# Reshaping a Binder for Aspartate Ammonia-Lyase, Mutation by Mutation

The target is bacterial aspartate ammonia-lyase, in the form of this chain: MLNNIRIEEDLLGTREVPADAYYGVHTLRAIENFYISNSKISDIPEFVRGMVMVKKAAAMANKELQTIPKSIANTIIQACDEVLNNGKCMDQFPVDVYQGGAGTSVNMNTNEVLANIGLELMGHQKGEYQFLNPNDHVNKCQSTNDAYPTGFRIAVYALHRETDRRHQPTGRRLPA

The first baseline is a 64-residue minibinder: SLNIILIMPPTDNEEDIAEALARLIIVALHYQETGEGEEEIEELIQKLYDLAAESGDYELEVDV

Computed backbone of the complex, before any changes:
């Protein structure tokens, strides 16, 4: 079945990725470096949907701010809608739940899936990140690379599904 | 830097959520550069909590 591969490159070098995978080299390395569990991010579709919704909003913001090309922003938005409206690639999030649900691996898994959907919408092949890049385009405005480092952290709130339990969202943080 | 965590089921108001999130990102980036917009950020965060609550079980955290 998976006799075909594609080659991707990261800072650690080149790597063979299954040709039909929408995740890329960072996700592949992440899943190879941990013990396999029965719990993947794809097993939590609400989490996948939430991550993709945030990426859609980021692409919409980048389009308005002109921080990425308008055509690329539109393609990312369309890729997000393929996931949200049509369920495309909901199975392409193999990162282990125990790696941390909102950690770097989950973010890169999402970026890679959306970039590869977008590449195909543009008529390119998966992995041709010079045309639509998981970091430079999908992840735009989600970086803390300014010269003024400020402490912040994504706090993960476990969703409780008991019928008796009140849902209590976490708050927000702004500088004092 | 802006970090957002959202976990929610499918809902009829998803486009309203996307639009509010996009506006929040724009205002938050402006706030980080200028210090302006804190009241609008607070209003947008509250709007997002209200929209997410309409969708059922959810988790939302925004860190600006």
């Amino acid at each position: 079945m998976l006799n075909n591969i594609r080659i991707e490159e990261d800072l650690l070098g080149t790597r063979e990725v299954p040709a039909d995978a929408y995740y890329g080299v960072h996700t592949l390395r992440a899943i190879e470096n941990f013990y396999i569990s029965n719990s993947k991010i794809s097993d939590i579709p609400e989490f996948v949907r939430g991550m993709v919704m945030v990426k859609k909003a980021a692409a919409m913001a980048n389009k308005e701010l002109q921080t990425i090309p308008k055509s690329i922003a539109n393609t990312i938005i369309q890729a997000c809608d393929e996931v949200l409206n049509n369920g495309k690639c909901m199975d392409q999030f193999p990162v282990d739940v125990y790696q941390g649900g909102a950690g770097t691996s989950v973010n890169m898994n999402t970026n890679e899936v959306l970039a590869n959907i977008g590449l195909e919408l543009m008529g390119h092949q998966k992995g041709e990140y010079q045309f639509l890049n998981p970091n430079d385009h999908v992840n735009k405005c989600q970086s803390t690379n300014d010269a003024y480092p400020t402490g912040f952290r994504i706090a993960v709130y476990a969703l409780h599904r008991e019928t008796d339990r009140r849902h209590q969202p976490t708050g927000r943080r702004l500088p004092a | 830097s802006l970090n957002i965590i959202l976990i929610m089921p499918p809902t009829d108001n998803e486009e309203d959520i996307a639009e509010a999130l996009a506006r929040l990102i724009i205002v938050a980036l402006h706030y980080q550069e200028t210090g302006e917009g804190e009241e609008e950020i607070e209003e947008l965060i509250q709007k997002l909590y209200d929209l997410a609550a309409e969708s059922g079980d959810y988790e939302l955290e925004v860190d600006v």

Every structure and every change in binding described here was computed by a model judging predicted interfaces; nothing was measured.

## Round 1: E15Q/Y49F/L60M

On the binder's first helix, Glu15 formed a salt bridge with the target's Lys56. On its second helix, Tyr49 lay against the target's Pro169 and hydrogen-bonded to the backbone of Thr170. Leu60, on the second strand, only grazed those two loop residues.

Together, the mutations were predicted to destabilize the complex, so they were dropped and the baseline stood. Gln15 kept a hydrogen bond to Lys56, but Phe49 and Met60 held no steady contact, and binder Tyr58 came away from Pro169 as the pose shifted. Phenylalanine has no hydroxyl, which probably explains the lost hydrogen bond.

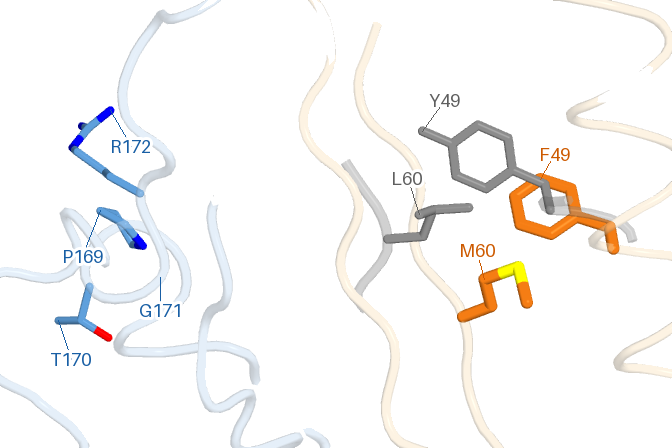
Close-up of Y49F and L60M near the target's Pro169 and Thr170, with old side chains gray, new ones orange and the target's residues blue. Only one of the repeated predictions is pictured each time, with dashes for its possible hydrogen bonds; the text follows the consensus of the predictions, so the two can differ.

## Round 2: A22L/D63N

Ala22, on the binder's first helix, rested on Ala57 and Met60 of a target helix. Asp63, near the binder's C-terminus, had no steady contact.

Predicted affinity fell sharply, and the baseline was kept. The model could not place this variant reliably, so its contacts cannot be read. Leucine is much larger than alanine and may have been too bulky beside Ala57 and Met60.

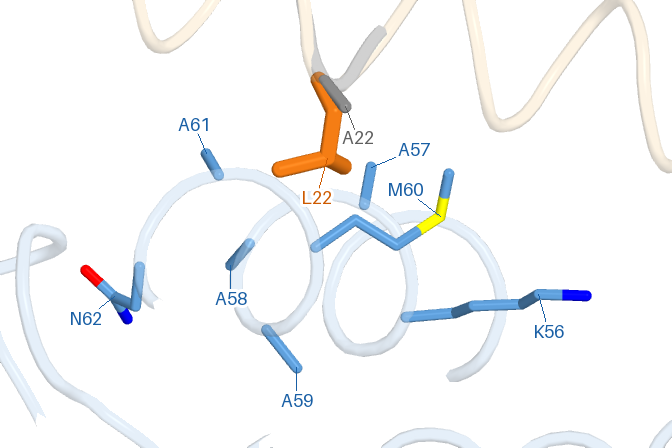
Close-up of A22L, laid onto the earlier design's pose, near the target's Ala57 and Met60.

## Round 3: N3S/V62A/D63N

In the baseline, Asn3 on the first strand and Asp63 on the second had no steady contact, while Val62 just brushed the target's Gly171 and Arg172.

The trio brought a large predicted loss and was not carried forward. Ser3 made only slight contact with Arg153 and Ala155, and Ala62 and Asn63 made none that lasted. In a shifted pose, binder Pro9 settled on Glu46 while Tyr58 left Pro169. These modest changes do not account for so large a drop.

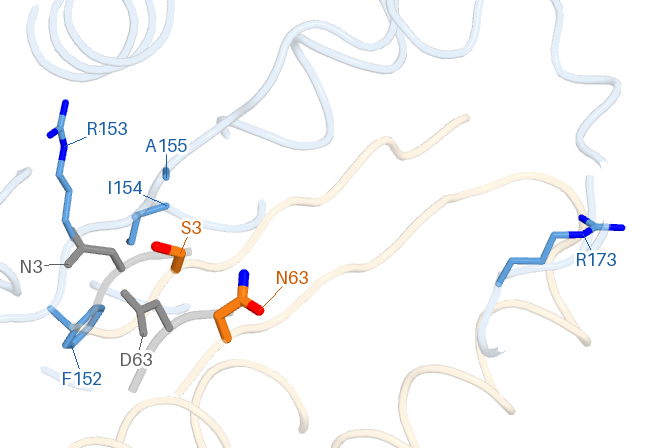
Close-up of N3S and D63N, with the target's Arg153 and Ala155 among the residues drawn.

## Round 4: L6A/L21F/Y58F

Leu6, on the first strand, covered the target's Gly50 and Met53. Leu21, on the first helix, sat against Ala57, and Tyr58, in a loop, touched His167 and Pro169.

The set was predicted to destabilize the complex severely, leaving the baseline unchanged. No trustworthy pose emerged to show the new contacts. One plausible factor is that alanine is too small to replace the greasy surface leucine offered at position 6.

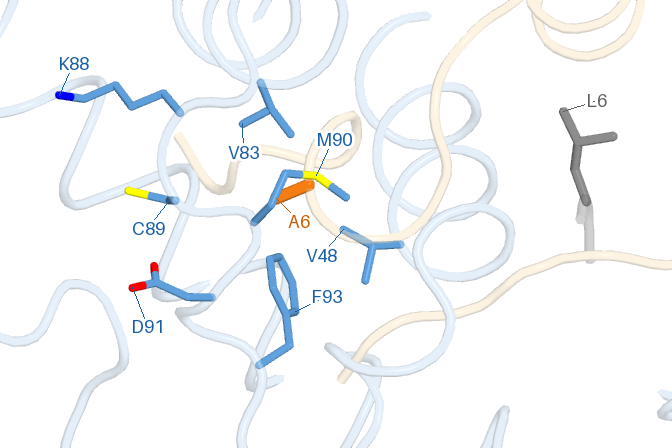
Close-up of L6A, laid onto the earlier design's pose, with Val48, Val83 and Phe93 among the target residues drawn.

## Round 5: E15D/I26T/E38D

Here Glu15 paired with the target's Lys56, and Ile26, further along the same helix, filled in against Ala61, Glu64 and Leu65. Glu38, on the second helix, lay on Leu174.

Predicted affinity fell, and the three were set aside. Asp15 merely grazed Lys56, Thr26 kept only Leu65, and Asp38 lost its contact. Binder Arg23 gained a salt bridge with Glu64, while Tyr58 lost Pro169. Aspartate's shorter side chain likely weakened the pairing with Lys56.

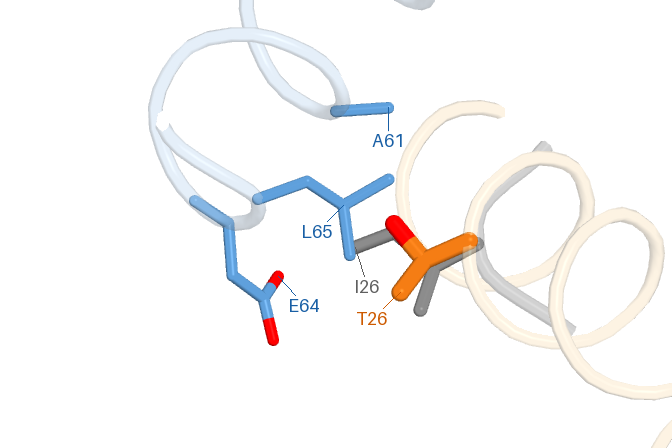
Close-up of I26T near the target's Ala61, Glu64 and Leu65.

## Round 6: R23I/I25F

Both positions are on the binder's first helix. Arg23 lightly touched the target's Glu64, and Ile25 nestled against Ala57, Ala58 and Ala61.

A large loss was predicted, and neither mutation was kept. With no dependable pose, the new contacts remain unknown. Phenylalanine's bulk may have been hard to accommodate where isoleucine had met three small alanines.

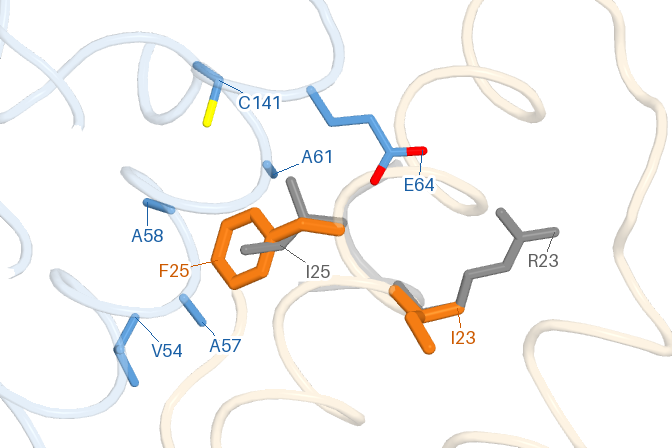
Close-up of R23I and I25F, laid onto the earlier design's pose, near the target's Ala57, Ala58, Ala61 and Glu64.

## Round 7: P10A/I17V/L21N

Pro10, in the loop before the first helix, lay on the target's Arg49. Ile17 skimmed Met53, and Leu21 sat on Ala57.

The combination was predicted to destabilize the complex by a wide margin, and the baseline did not move. Again the variant had no reliable placement. Asparagine is polar, so it was probably a poor substitute for leucine against the nonpolar Ala57.

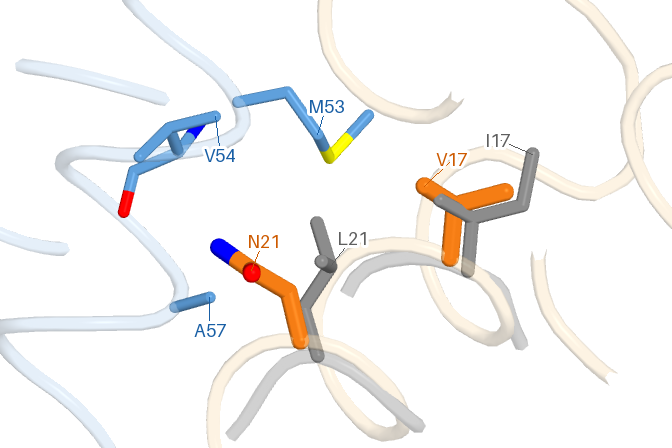
Close-up of I17V and L21N, laid onto the earlier design's pose, near the target's Met53 and Ala57.

## Round 8: T11A/D57P/E59Y

Thr11 and Asp57, both in binder loops, had no steady target contact. Glu59, on the second strand, lay against the target's Tyr157.

This trio was predicted to stabilize the complex, and all three mutations were carried into a new baseline. Pro57 now rested on Leu159, Tyr59 only skimmed Gly151, and Ala11 still touched nothing. With the pose shifted, binder Ile17 gained Met53 and Tyr58 gave up Pro169. The nonpolar contact made by Pro57 may have helped, though the three effects cannot be separated.

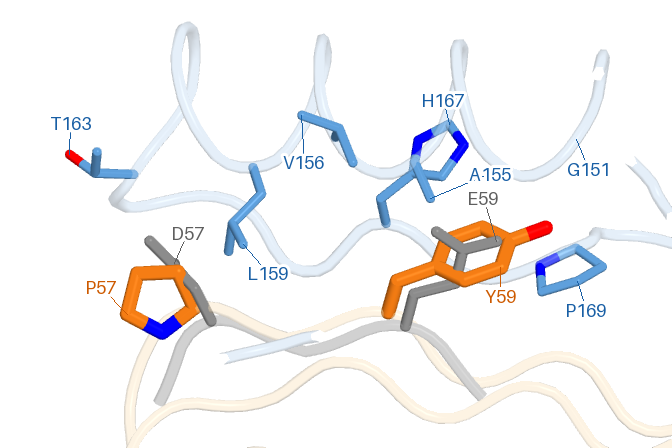
Close-up of D57P and E59Y, with the target's Gly151 and Leu159 among the residues drawn.

## Round 9: N3H/E14S

In the new baseline, Asn3 brushed the target's Asn145. Glu14, at the start of the first helix, formed a salt bridge with Arg49 and also lay on Met53.

The pair was predicted to weaken binding, so the baseline held. His3 had no steady contact, and Ser14 only grazed Met53. The shifted pose brought Met8 onto Arg49 and Met53, and Leu21 onto Val54, without making up the difference. Serine has no charge to pair with Arg49, a likely part of the loss.

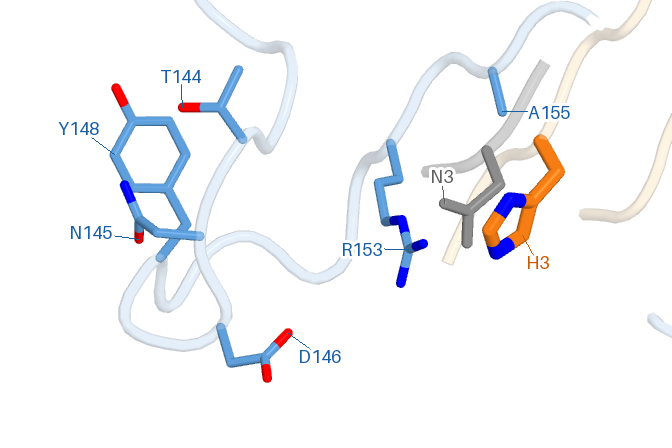
Close-up of N3H, with the target's Asn145 and Asp146 among the residues drawn.

## Round 10: L2F/L21A/A53F

Leu2, near the N-terminus, and Ala53, on the second helix, were free of steady contacts. Leu21 sat against the target's Ala57.

Predicted affinity dropped steeply, and the mutations were discarded. The model gave no pose firm enough to interpret. Trimming leucine to alanine at position 21 probably removed useful nonpolar surface, but the two new phenylalanines may also have mattered.

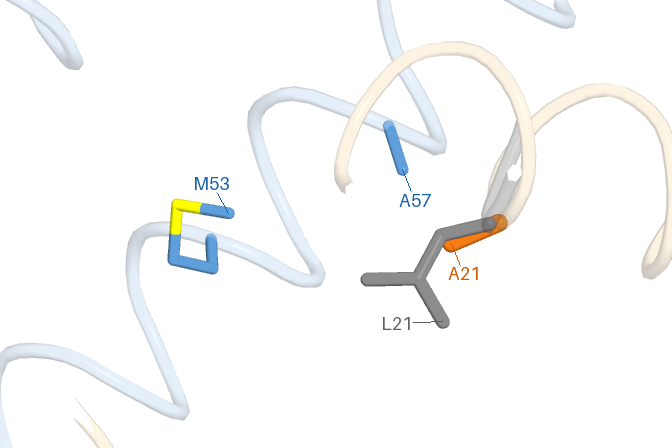
Close-up of L21A, laid onto the earlier design's pose, near the target's Met53 and Ala57.

## Round 11: I26M/Y49N/P57M

Ile26 covered the target's Ala61, Glu64 and Leu65, and Pro57 lay on Leu159. Tyr49 no longer had a steady contact in this baseline.

The outcome was a large predicted loss, and the baseline stayed put. Met26 nevertheless kept all three of its predecessor's contacts, and Met8 gained Arg49 and Met53. Met57 lost Leu159, while Asn49 touched nothing steadily. The contacts leave most of the drop unexplained.

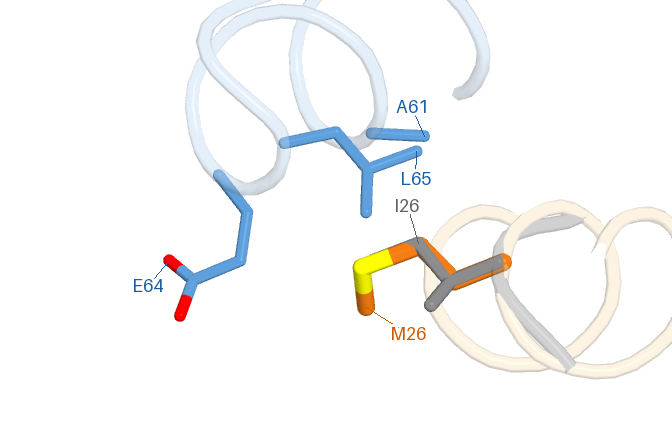
Close-up of I26M, with the old binder laid onto the new pose, near the target's Ala61, Glu64 and Leu65.

## Round 12: L6V/A18L

Leu6 covered the target's Gly50 and Met53, while Ala18, on the first helix, met Lys56 and Met60.

The double mutation was predicted to destabilize the complex and went no further. Val6 kept Gly50 but traded Met53 for Val54. Leu18 reached Met53, Lys56 and Ala57. Met8 also gained Met53, and Pro9 gained Glu46, yet Glu15 lost its salt bridge with Lys56 and Glu19 lost Met60. Leucine's extra size at position 18 may have disturbed its neighbors.

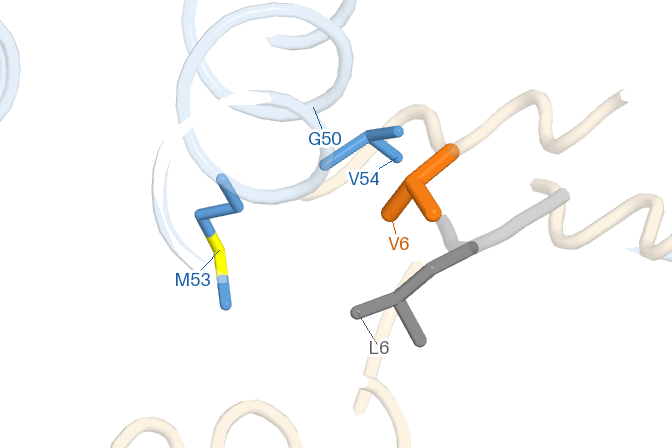
Close-up of L6V near the target's Gly50, Met53 and Val54.

## Round 13: S1T/I25V

Ser1, at the binder's N-terminus, made no steady contact. Ile25 lay among the target's Ala57, Ala58 and Ala61.

A severe predicted loss followed, and the baseline was retained. No reliable pose was available to show what Thr1 and Val25 touched. Valine is slightly smaller than isoleucine, so it may have filled the space at position 25 less well.

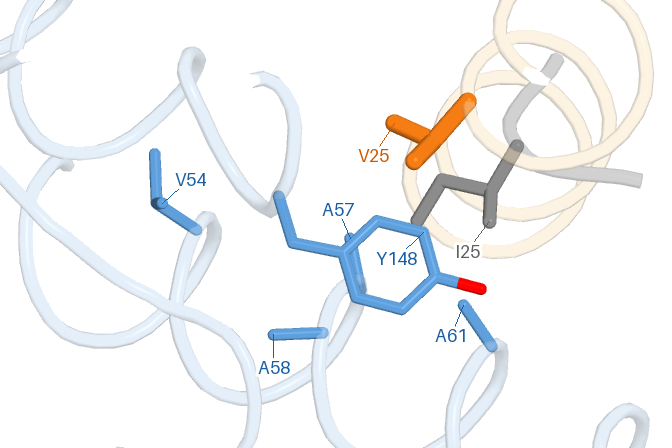
Close-up of I25V, with the target's Ala57, Ala58 and Ala61 among the residues drawn.

## Round 14: E15D/R23L

Glu15 still held its salt bridge with the target's Lys56, and Arg23 made slight contact with Glu64.

Together the changes were predicted to destabilize the complex strongly, and both were rejected. The variant's pose was too uncertain to interpret. Aspartate keeps the negative charge but is shorter, which may have left it poorly placed to pair with Lys56.

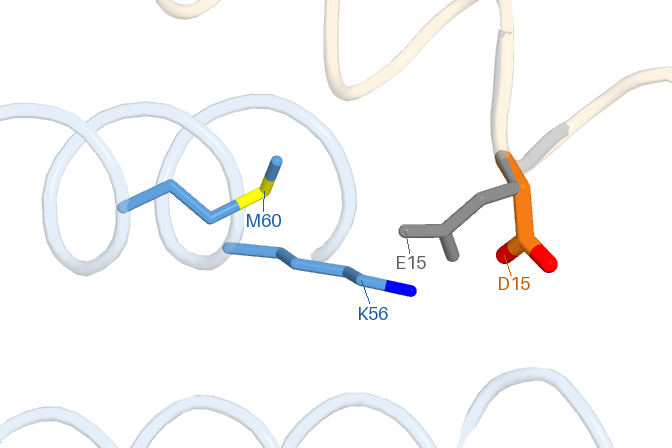
Close-up of E15D, laid onto the earlier design's pose, near the target's Lys56 and Met60.

## Round 15: A52L/E61R

Neither residue had a steady target contact: Ala52 is on the binder's second helix, and Glu61 on its second strand.

The pair earned a predicted gain and joined the baseline. Arg61 now lay against the target's Pro149, while Leu52 still touched nothing. The pose shifted, bringing Leu6 onto Val54 and Met8 onto Met53, though Ile17 lost Met53. Arginine's long side chain probably helped it reach Pro149, but A52L was not tested separately.

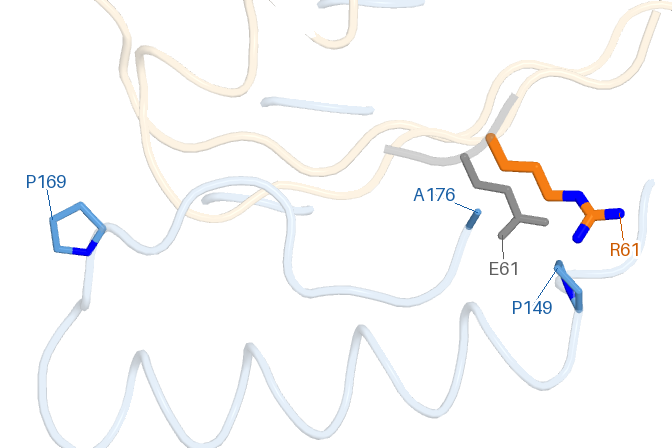
Close-up of E61R, with the target's Pro149 among the residues drawn.

## Round 16: E14Y/I26M/G56M

Glu14 paired with the target's Arg49 and touched Met53. Ile26 covered Ala61, Glu64 and Leu65, and Gly56, in a loop, grazed Thr170 and Gly171.

Predicted affinity fell heavily, and the baseline remained as it was. The new contacts could not be determined with confidence. Tyrosine lacks glutamate's negative charge, so losing the pairing with Arg49 is one likely contributor.

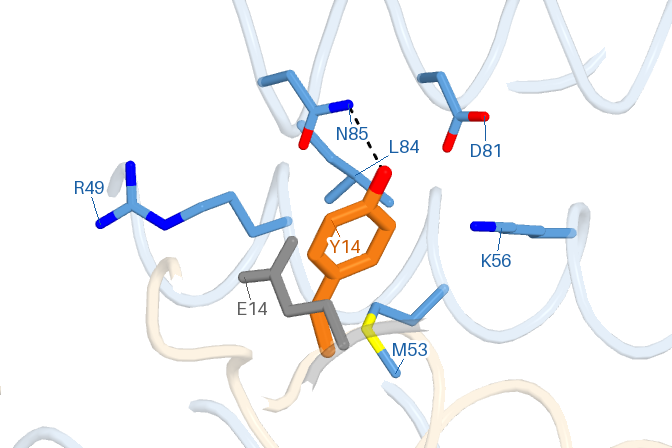
Close-up of E14Y, with the target's Arg49 and Met53 among the residues drawn.

## Round 17: L6Q/I25F

Leu6 now covered the target's Gly50, Met53 and Val54, and Ile25 lay against Ala57, Ala58 and Ala61.

This pair, too, was predicted to be strongly destabilizing and was not adopted. Its pose could not be trusted. Glutamine's polar side chain was probably ill suited to the nonpolar surroundings of position 6, though I25F may have done as much harm.

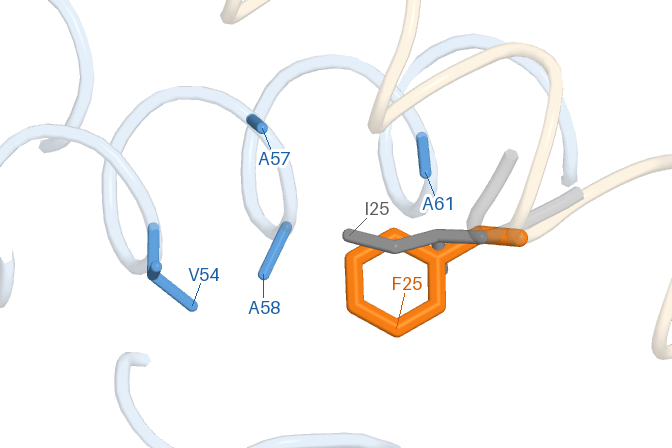
Close-up of I25F, laid onto the earlier design's pose, near the target's Ala57, Ala58 and Ala61.

## Round 18: I5F/I17R

Ile5, on the first strand, lay on the target's Tyr148 and Phe152. Ile17, on the first helix, barely met Met53.

The result was a large predicted loss, and the baseline survived. In the shifted pose, Phe5 sat on Met60 and Ala61 instead, and Arg17 formed a salt bridge with Asp146. That new charge pairing evidently did not compensate. Phenylalanine's larger side chain may not have suited isoleucine's old place.

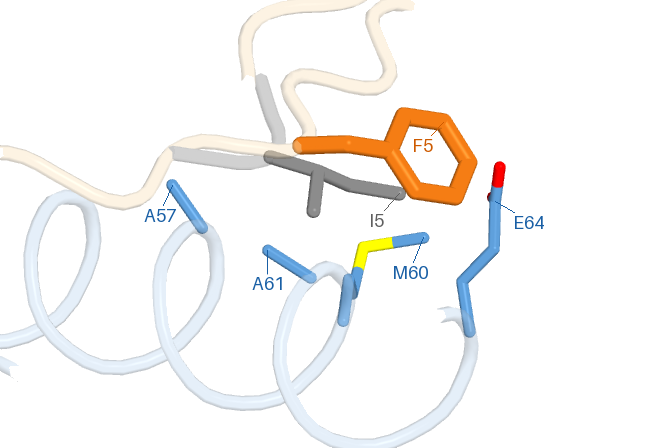
Close-up of I5F, with the old binder laid onto the new pose, near the target's Met60 and Ala61.

## Round 19: I4F/I7T

Both residues are on the first strand. Ile4 lay on the target's Val54, and Ile7 on Glu46, Phe47 and Phe152.

Predicted affinity fell by a large amount, and neither mutation was kept. The binder adopted a different pose, in which Phe4 had no steady contact and Thr7 held only Glu46. Threonine is more polar than isoleucine, which may have made it a weaker partner for the two phenylalanines.

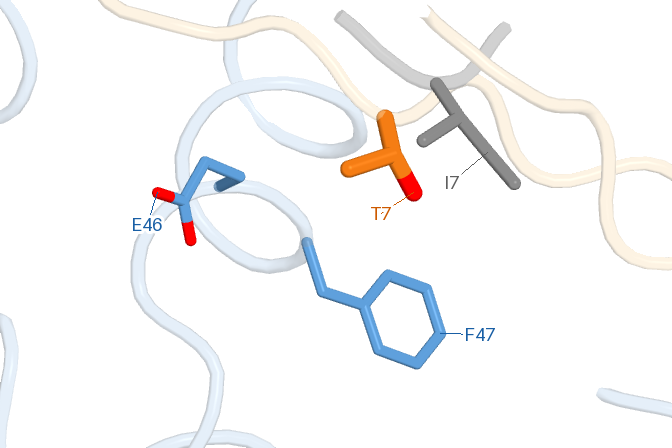
Close-up of I7T, with the old binder laid onto the new pose, near the target's Glu46 and Phe47.

## The best design

The best design overall was the baseline set by A52L/E61R, which also carries T11A/D57P/E59Y. Its predicted affinity is far above that of the starting binder.

Its sequence is: SLNIILIMPPADNEEDIAEALARLIIVALHYQETGEGEEEIEELIQKLYDLLAESGPYYLRVDV

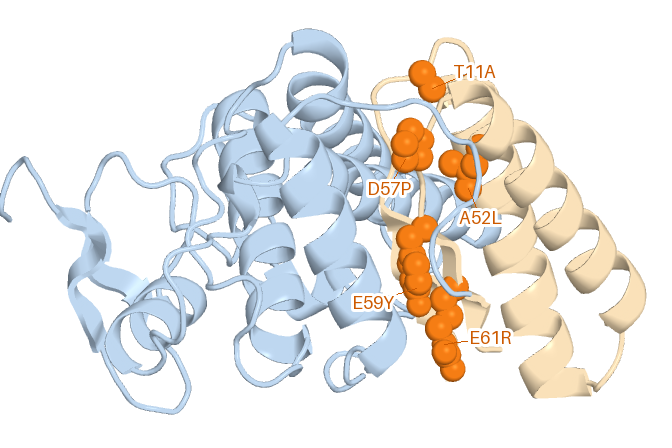
The whole final complex, with the target pale blue, the binder pale orange and the side chains that differ from the start shown as orange spheres.

## What this target wants from a binder

The predictions favor a nonpolar first strand. Ile4, Ile5, Leu6 and Ile7 meet the target's Gly50, Met53 and Val54 along with Phe47, Tyr148 and Phe152. Alanine, valine and glutamine at position 6 all appeared in losing sets, as did phenylalanine at 4 or 5 and threonine at 7.

On the first helix, they favor Leu21, Ile25 and Ile26 facing the target's small alanines and Leu65. Position 25 looks sensitive to size, since sets with either valine or phenylalanine lost heavily. Ala18 and Ala22 are best left small, judging by the sets that enlarged them.

Glutamate is favored at 14 and 15, opposite the target's Arg49 and Lys56. Neutral replacements, and the shorter aspartate at 15, came only with losses.

On the second strand, Tyr59 and Arg61 are worth keeping: in the final model they rest on Phe152, Ala155 and Ala176, and on Pro149. Pro57 arrived in a winning set, but its contact with Leu159 is absent from the final interface, so its role is less certain.

Every mutation was tested in company, so these are leanings rather than isolated effects. What to avoid, on this evidence, is polar or undersized side chains on the nonpolar patch, added bulk against the alanines, and loss of the two acids.